Designing a minibinder for a Flavobacteriaceae lectin domain

The surface this binder covered was mostly beta strand, a mix of aliphatic and polar side chains bordered by loops rich in aspartate. It belongs to a calcium-mediated lectin domain-containing protein from Flavobacteriaceae.

Target sequence: MATNPVSVTFGSDSTGLIVCNAHAAYYQRVTLTWKVLQSETTVIFSGSGEGVPMKTQDGSTSYEIGATRQALHISALFEYSTSGPNGPFVKAVVNDPIISSAGGTTIVTVTSEDSNDKDNNDSYLIISYKSL

Starting binder: SERRRLLRELAEALQELQQKFHQQQEAFFGKKKKKRKKKKKRSRRDEEELRREFQQATDEVIQKMAKLFAKLA

Predicted complex (target, then binder):
């Protein structure tokens, strides 16, 4: 079991893509935050349903990260709302990240649960990147 | 553009990977956890097929990422 927010490393000099999927009736929200020097980026995926791509605020189902010289330390906060998209939101239970690497590509999967029953995965965050 | 198409295909591959991972988790650990002892009668073929499908989805992501990288070079 991981802390929430969970920290995920995105490799230096890499480009990649982030997606989230919901598998829950409760409304899910995943807030991603990272810094480059003094600049902070925040990306929020949200949605609900069974097997439903979560969307950013501009309606996209993915977020591209371009190469930086520094590795990024992405803070991912997992939350859900039993009262729909306007909240209130509470922290989910987050499972330990699963990391797969092959051919210079790294795939990080993080899952959450919106109950004390840790056998139900409700949000899926996947971060995939490849070094240049 | 070709770059935008490759990014869309990668996003779709990541969504497929997510769904195969979820299917695997539901089959082995989900709402059927208390019935897993009885479901040890599940055939070896079913388990191998789920594992194969997950590996295929992973390979698709790796291939799409490689295509995107080649375009950026």

The binder had 73 residues, forming two helices joined by a basic loop. Structures and outcomes alike were computed rather than measured, with each change judged from a model's assessment of the predicted interface. A script made each mutant from the incumbent, meaning the best design so far. Swaps always refer to the binder.

1. For Leu10Phe/Gln18Phe/Lys31Leu/Ile62Leu, predicted affinity was far lower than for the starting design, which stayed. In the first helix, binder Gln18 had hydrogen-bonded to the side chain and backbone of target Asn21 while resting against target Tyr124 and Ile126. Phenylalanine cannot make those bonds and may have crowded the site, but the model could not place this mutant reliably, and any of the four swaps could have contributed.

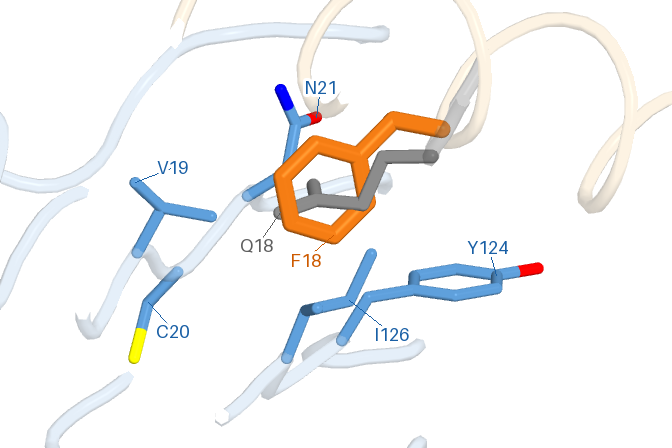
Gln18Phe, with the old side chain gray, the new one orange, and target Val19, Cys20, Asn21, Tyr124 and Ile126 blue. Dashes in these pictures mark polar contacts in a single prediction; the text goes by what most predictions agree on, which may be fewer bonds.

2. It seemed that Gln15Asn/Phe54Trp was favorable to predicted binding, and both swaps were carried forward. In the second helix, Phe54 had lacked a steady partner, whereas tryptophan reached target Ile98 and Thr111. The shorter Asn15 gave up glutamine's packing against target Val19 and Pro53. Extra surface buried by the indole is a plausible explanation, although neither swap was tested alone.

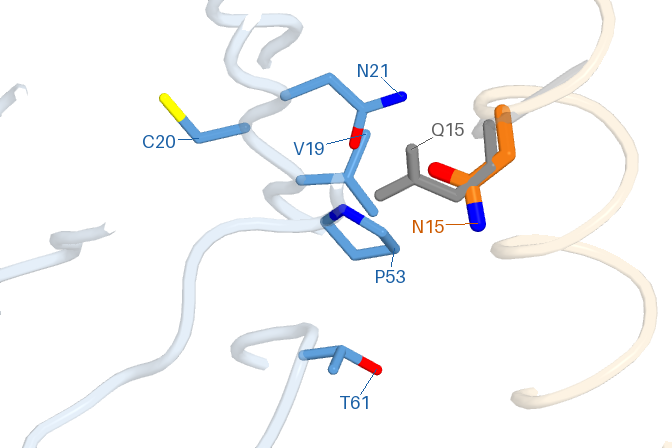
Gln15Asn beside target Val19, Asn21 and Pro53.

3. Gln18Glu/Phe21Gln came out as a probable large impairment and was dropped. Glu18 hydrogen-bonded to target Asn21 and His23, and Gln21 to target Thr109, but the contact between binder Phe21 and target Tyr124 disappeared. So did the salt bridge from binder Arg42 to target Glu113. The new bonds may not have repaid the cost of stripping water from polar groups.

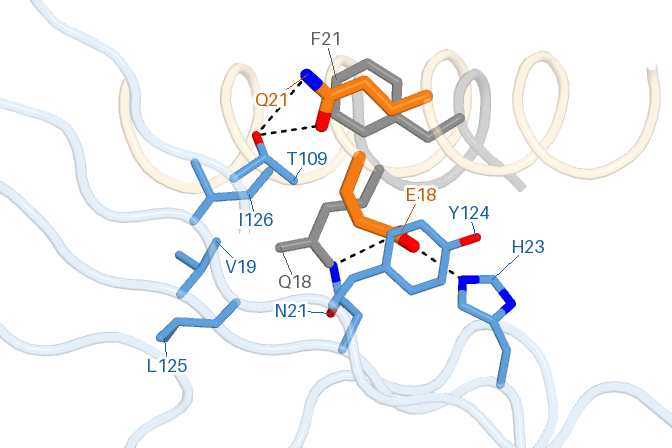
Gln18Glu/Phe21Gln with target Asn21, His23, Thr109 and Tyr124.

4. My read on His22Asn/Lys33Gln/Ile62Leu/Gln63Arg was a large predicted loss in affinity, so the incumbent stood. Binder His22 had leaned on target His23 and hydrogen-bonded to target Tyr124, while binder Ile62 had covered target Ser100 through Ala102, Thr105 and Ile107. The other two positions made only glancing contact, so I would suspect 22 or 62, though there was no dependable pose to check.

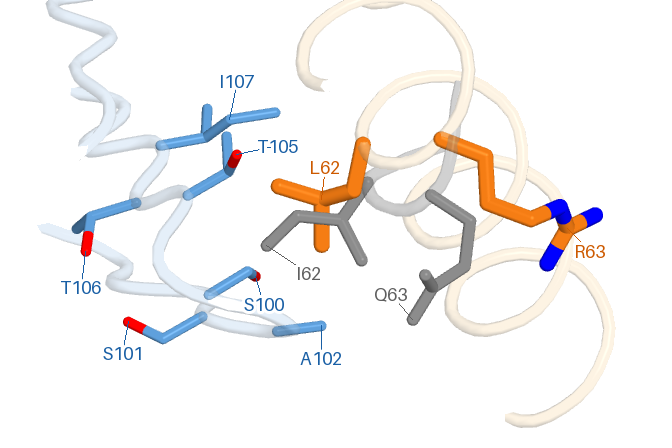
Ile62Leu/Gln63Arg near target Ser100, Ala102, Thr105 and Ile107.

5. With Leu7Tyr/Lys33His, binding was expected to be comparable, and the pair was not kept. Tyr7 retained leucine's contact with target Glu64, reached target Leu17 and hydrogen-bonded to target Thr15. In the loop, His33 found no steady partner, and elsewhere binder Trp54 lost target Thr111. Gains and losses may simply have cancelled.

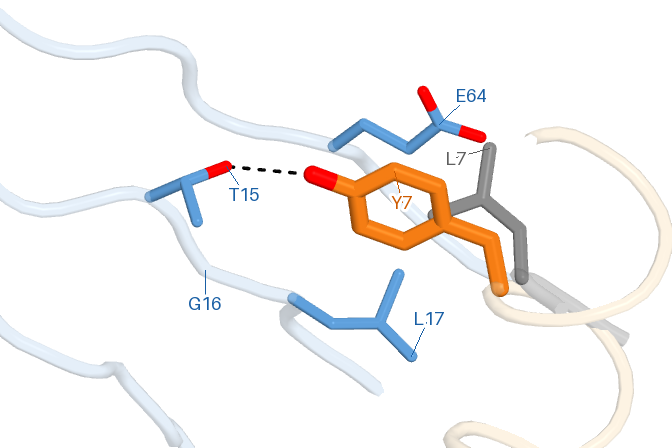
Leu7Tyr with target Thr15, Gly16, Leu17 and Glu64.

6. Leu10Tyr/Lys39Glu sent predicted binding sharply down versus the incumbent and was discarded. Leu10 had only grazed target Leu17; tyrosine settled against it and hydrogen-bonded to target Ser128. However, binder Arg42 lost target Glu113, and binder Arg51 lost target Asp96 and Ile98. Lys39 had lain near target Asp117, so reversing its charge may have pushed the binder's loop away from an acidic patch.

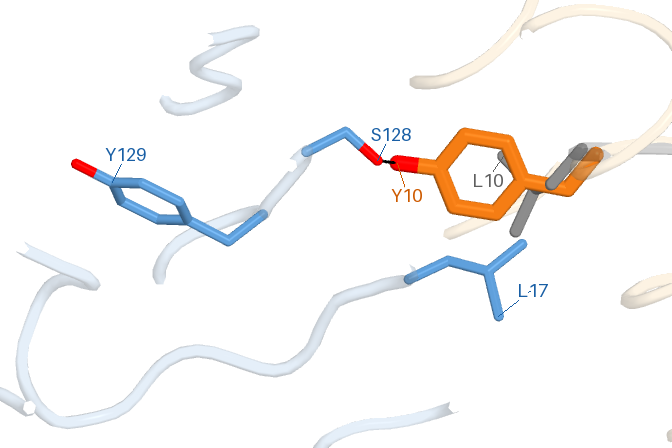
Leu10Tyr beside target Leu17, Ser128 and Tyr129.

7. For Phe21Asp/Ala66Val, computed affinity was much lower, leaving the incumbent in place. The Phe21 ring had covered target Thr109 and Tyr124, whereas Ala66 had just brushed target Thr105 and Lys130. No trustworthy complex emerged. Putting a short carboxylate where a hydrophobic ring had packed looked like the likelier problem.

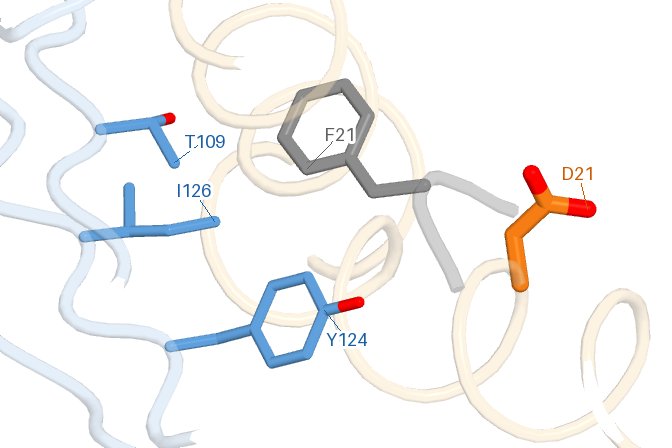
Phe21Asp, laid onto the earlier design's pose, with target Thr109, Tyr124 and Ile126.

8. Placed in the incumbent, Leu7Val/Arg51Val appeared unfavorable to modelled binding and was left behind. From the second helix, Arg51 had hydrogen-bonded to the backbone of target Asp96 and Pro97 and lain against target Ile98. Valine, short and without side-chain donors, kept none of this. The binder shifted, Val7 met target Leu17 instead of Glu64, and binder Trp54 came off target Ile98.

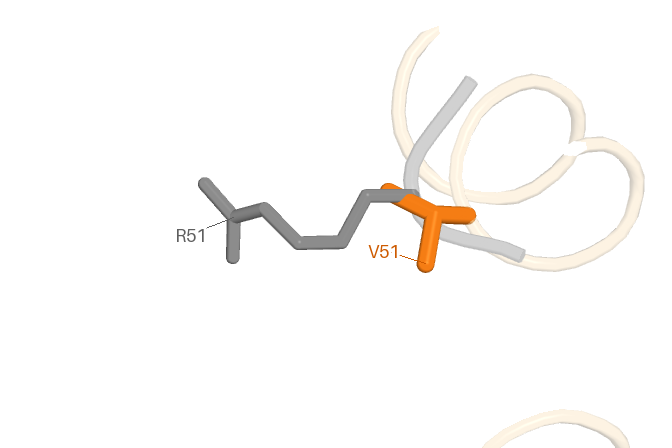
Arg51Val, with the old binder laid onto the new pose and no target residue close enough to draw.

9. Leu17Val/Phe21Val/Gln63Arg/Ala70Gln was a probable severe impairment, and none of it was retained. Of these binder residues, only Phe21 had been firmly engaged, against target Thr109 and Tyr124. The mutant's placement was uncertain, but valine has limited reach and is a poor helix former, so two of them a turn apart could have undermined the first helix.

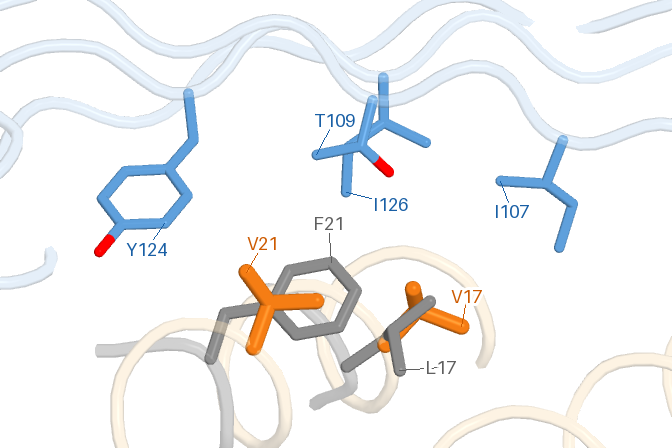
Leu17Val/Phe21Val with target Ile107, Thr109, Tyr124 and Ile126.

10. I read Leu14Ile/Gln18Arg as a large loss in predicted affinity, and the incumbent remained. Leu14 had nestled among target Val19, Ile126 and Ser128, with Gln18 one turn along against target Asn21 and Tyr124. Branching near the backbone at one site, or bulk and charge at the other, may have spoiled the fit. The model offered no convincing arrangement to tell which.

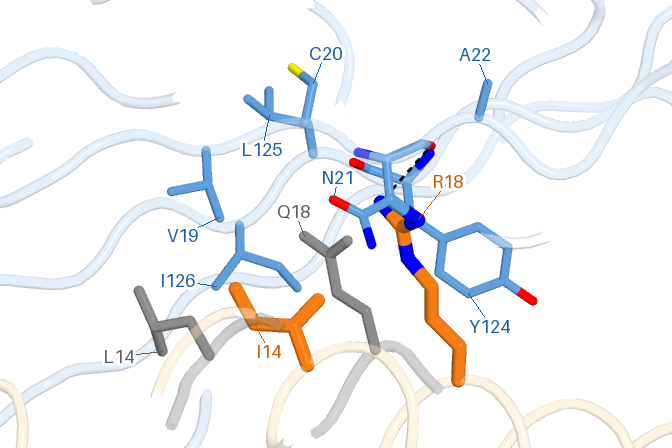
Leu14Ile/Gln18Arg near target Val19, Asn21, Tyr124 and Ile126.

11. With Gln19Asn/Ile62Val/Met65Gln/Phe69Trp, binding was expected to be better, and all four entered the incumbent. Gln65 and Trp69 each hydrogen-bonded to target Ser128, which their predecessors had not done, and Trp69 added contact with target Leu17. Asn19 turned a faint contact with target His23 into a hydrogen bond, while Val62 kept isoleucine's partners and added target Thr106. Gaining polar bonds without surrendering packing probably helped, though the credit belongs to the set.

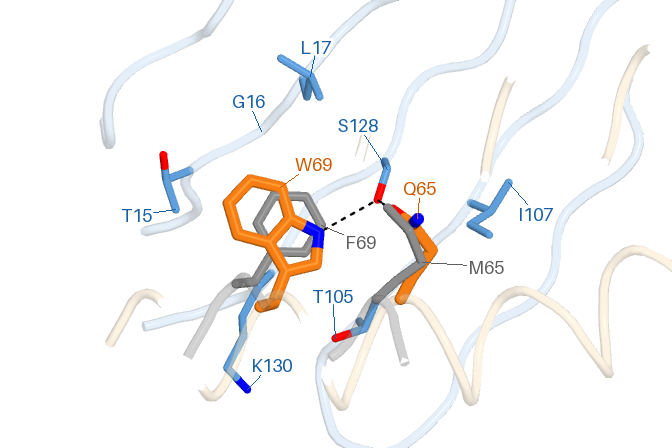
Met65Gln/Phe69Trp with target Thr15, Leu17, Ile107, Ser128 and Lys130.

12. Leu7Gly/Gln55Arg took computed binding far down and was rejected. Leu7 had rested on target Glu64, and Gln55 had hydrogen-bonded to the backbone of target Ile99. Glycine removes the side chain and loosens helices, while arginine might have overshot that backbone site. Without a reliable pose, both explanations stayed open.

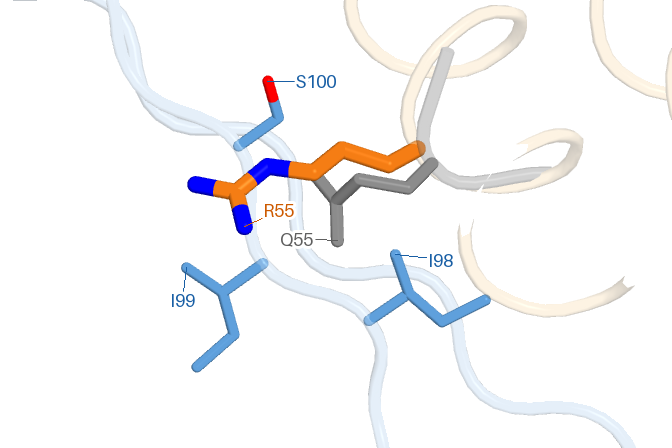
Gln55Arg beside target Ile98, Ile99 and Ser100.

13. For Phe21Met/Gly30Glu, predicted affinity was similar, so the incumbent was unchanged. Met21 lost phenylalanine's contact with target Ile98 but held target Thr109 and Tyr124, and Glu30 in the loop had no lasting partner. Apparently position 21 did not require a ring, provided the side chain was long and hydrophobic.

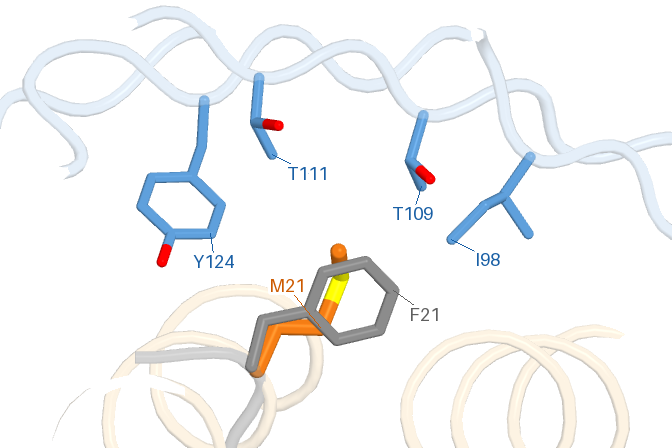
Phe21Met with target Ile98, Thr109, Thr111 and Tyr124.

14. Gln18Ala/Phe21Met seemed favorable to modelled binding and gave the new incumbent. Ala18 gave up a hydrogen bond to target His23 yet still touched target Asn21 and Tyr124. Met21 behaved as before, and binder His22 gained packing and a backbone hydrogen bond with target Tyr124. Since methionine had looked neutral alongside Gly30Glu, alanine was the likelier contributor, perhaps by stabilizing the helix or letting it sit closer.

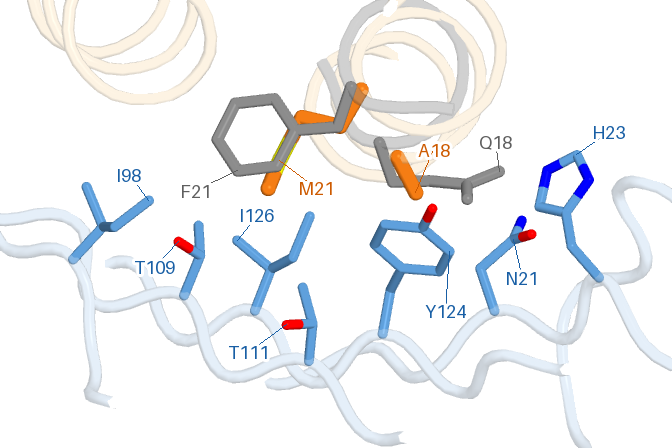
Gln18Ala/Phe21Met near target Asn21, His23, Thr109 and Tyr124.

15. Leu10Ile/Gln63Val was a probable wash and was not carried forward. Ile10 met target Leu17 more fully than leucine had, but binder Leu7 lost target Glu64. Val63, like glutamine, only skimmed target Ala102. Both positions appeared peripheral enough to accept these aliphatic replacements.

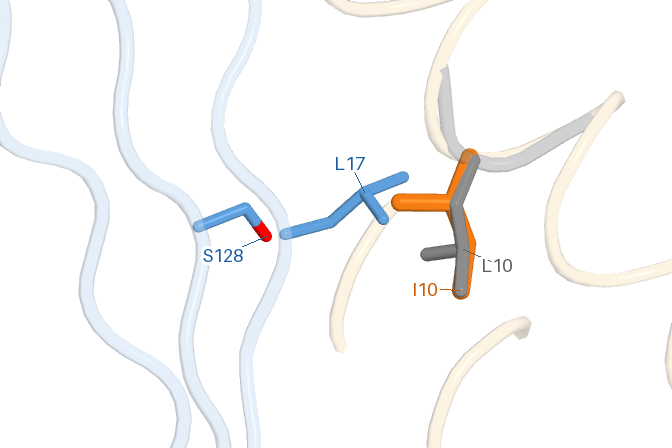
Leu10Ile beside target Leu17 and Ser128.

16. My read on Arg3Lys/Leu14Ile was a loss in predicted affinity, so the incumbent held. Lys3 preserved the salt bridge to target Glu64, while Ile14 traded target Ser128 for target Leu17. The binder moved, and both its Met21 packing and its His22 backbone bond to target Tyr124 vanished. Together with mutant 10, this suggested that leucine's shape mattered at 14, although that swap was never isolated.

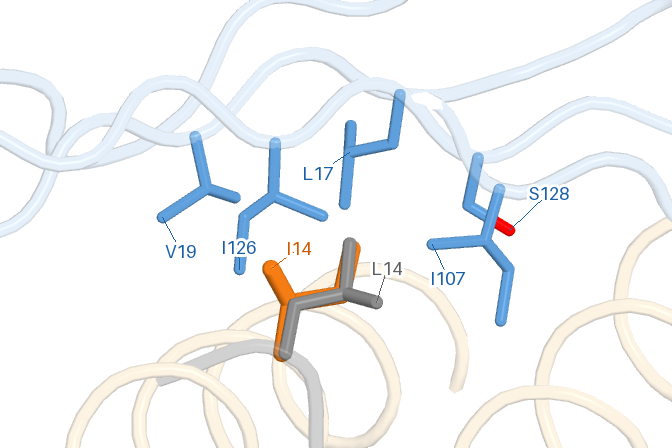
Leu14Ile with target Leu17, Val19, Ile107, Ile126 and Ser128.

The overall best was mutant 14, carrying Gln15Asn/Gln18Ala/Gln19Asn/Phe21Met/Phe54Trp/Ile62Val/Met65Gln/Phe69Trp. Its interface was confidently modelled, and its predicted binding was far better than the start's.

Final binder: SERRRLLRELAEALNELANKMHQQQEAFFGKKKKKRKKKKKRSRRDEEELRREWQQATDEVVQKQAKLWAKLA

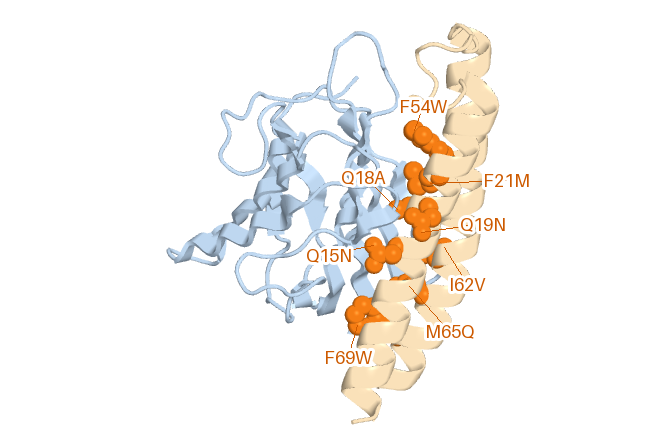
The whole final complex, with the target pale blue, the binder pale orange, and side chains that differ from the start as orange spheres.

For this target, the predictions favored a first helix with leucine at 14 against target Val19 and Ile126, a small residue at 18, and methionine or phenylalanine at 21 over target Thr109 and Tyr124. Around that core, binder Asn15, Asn19 and His22 supplied hydrogen bonds. On the second helix, the preferred combination had tryptophan at 54 over target Ile98, a beta-branched residue at 62, and side chains at 65 and 69 that could both pack and hydrogen-bond to target Ser128. Binder Arg42 and Arg51 looked worth keeping, for target Glu113 and the backbone around target Asp96 respectively.

The predictions disfavored mutants with bulky or charged residues at binder position 18, short or polar ones at 21, isoleucine at 14, leucine at 62, aromatics at 10, or something smaller than leucine at 7. Those swaps always came with others, so each warning is an inference. More broadly, new hydrogen bonds went with better predicted binding when the main packing and the arginine contacts survived.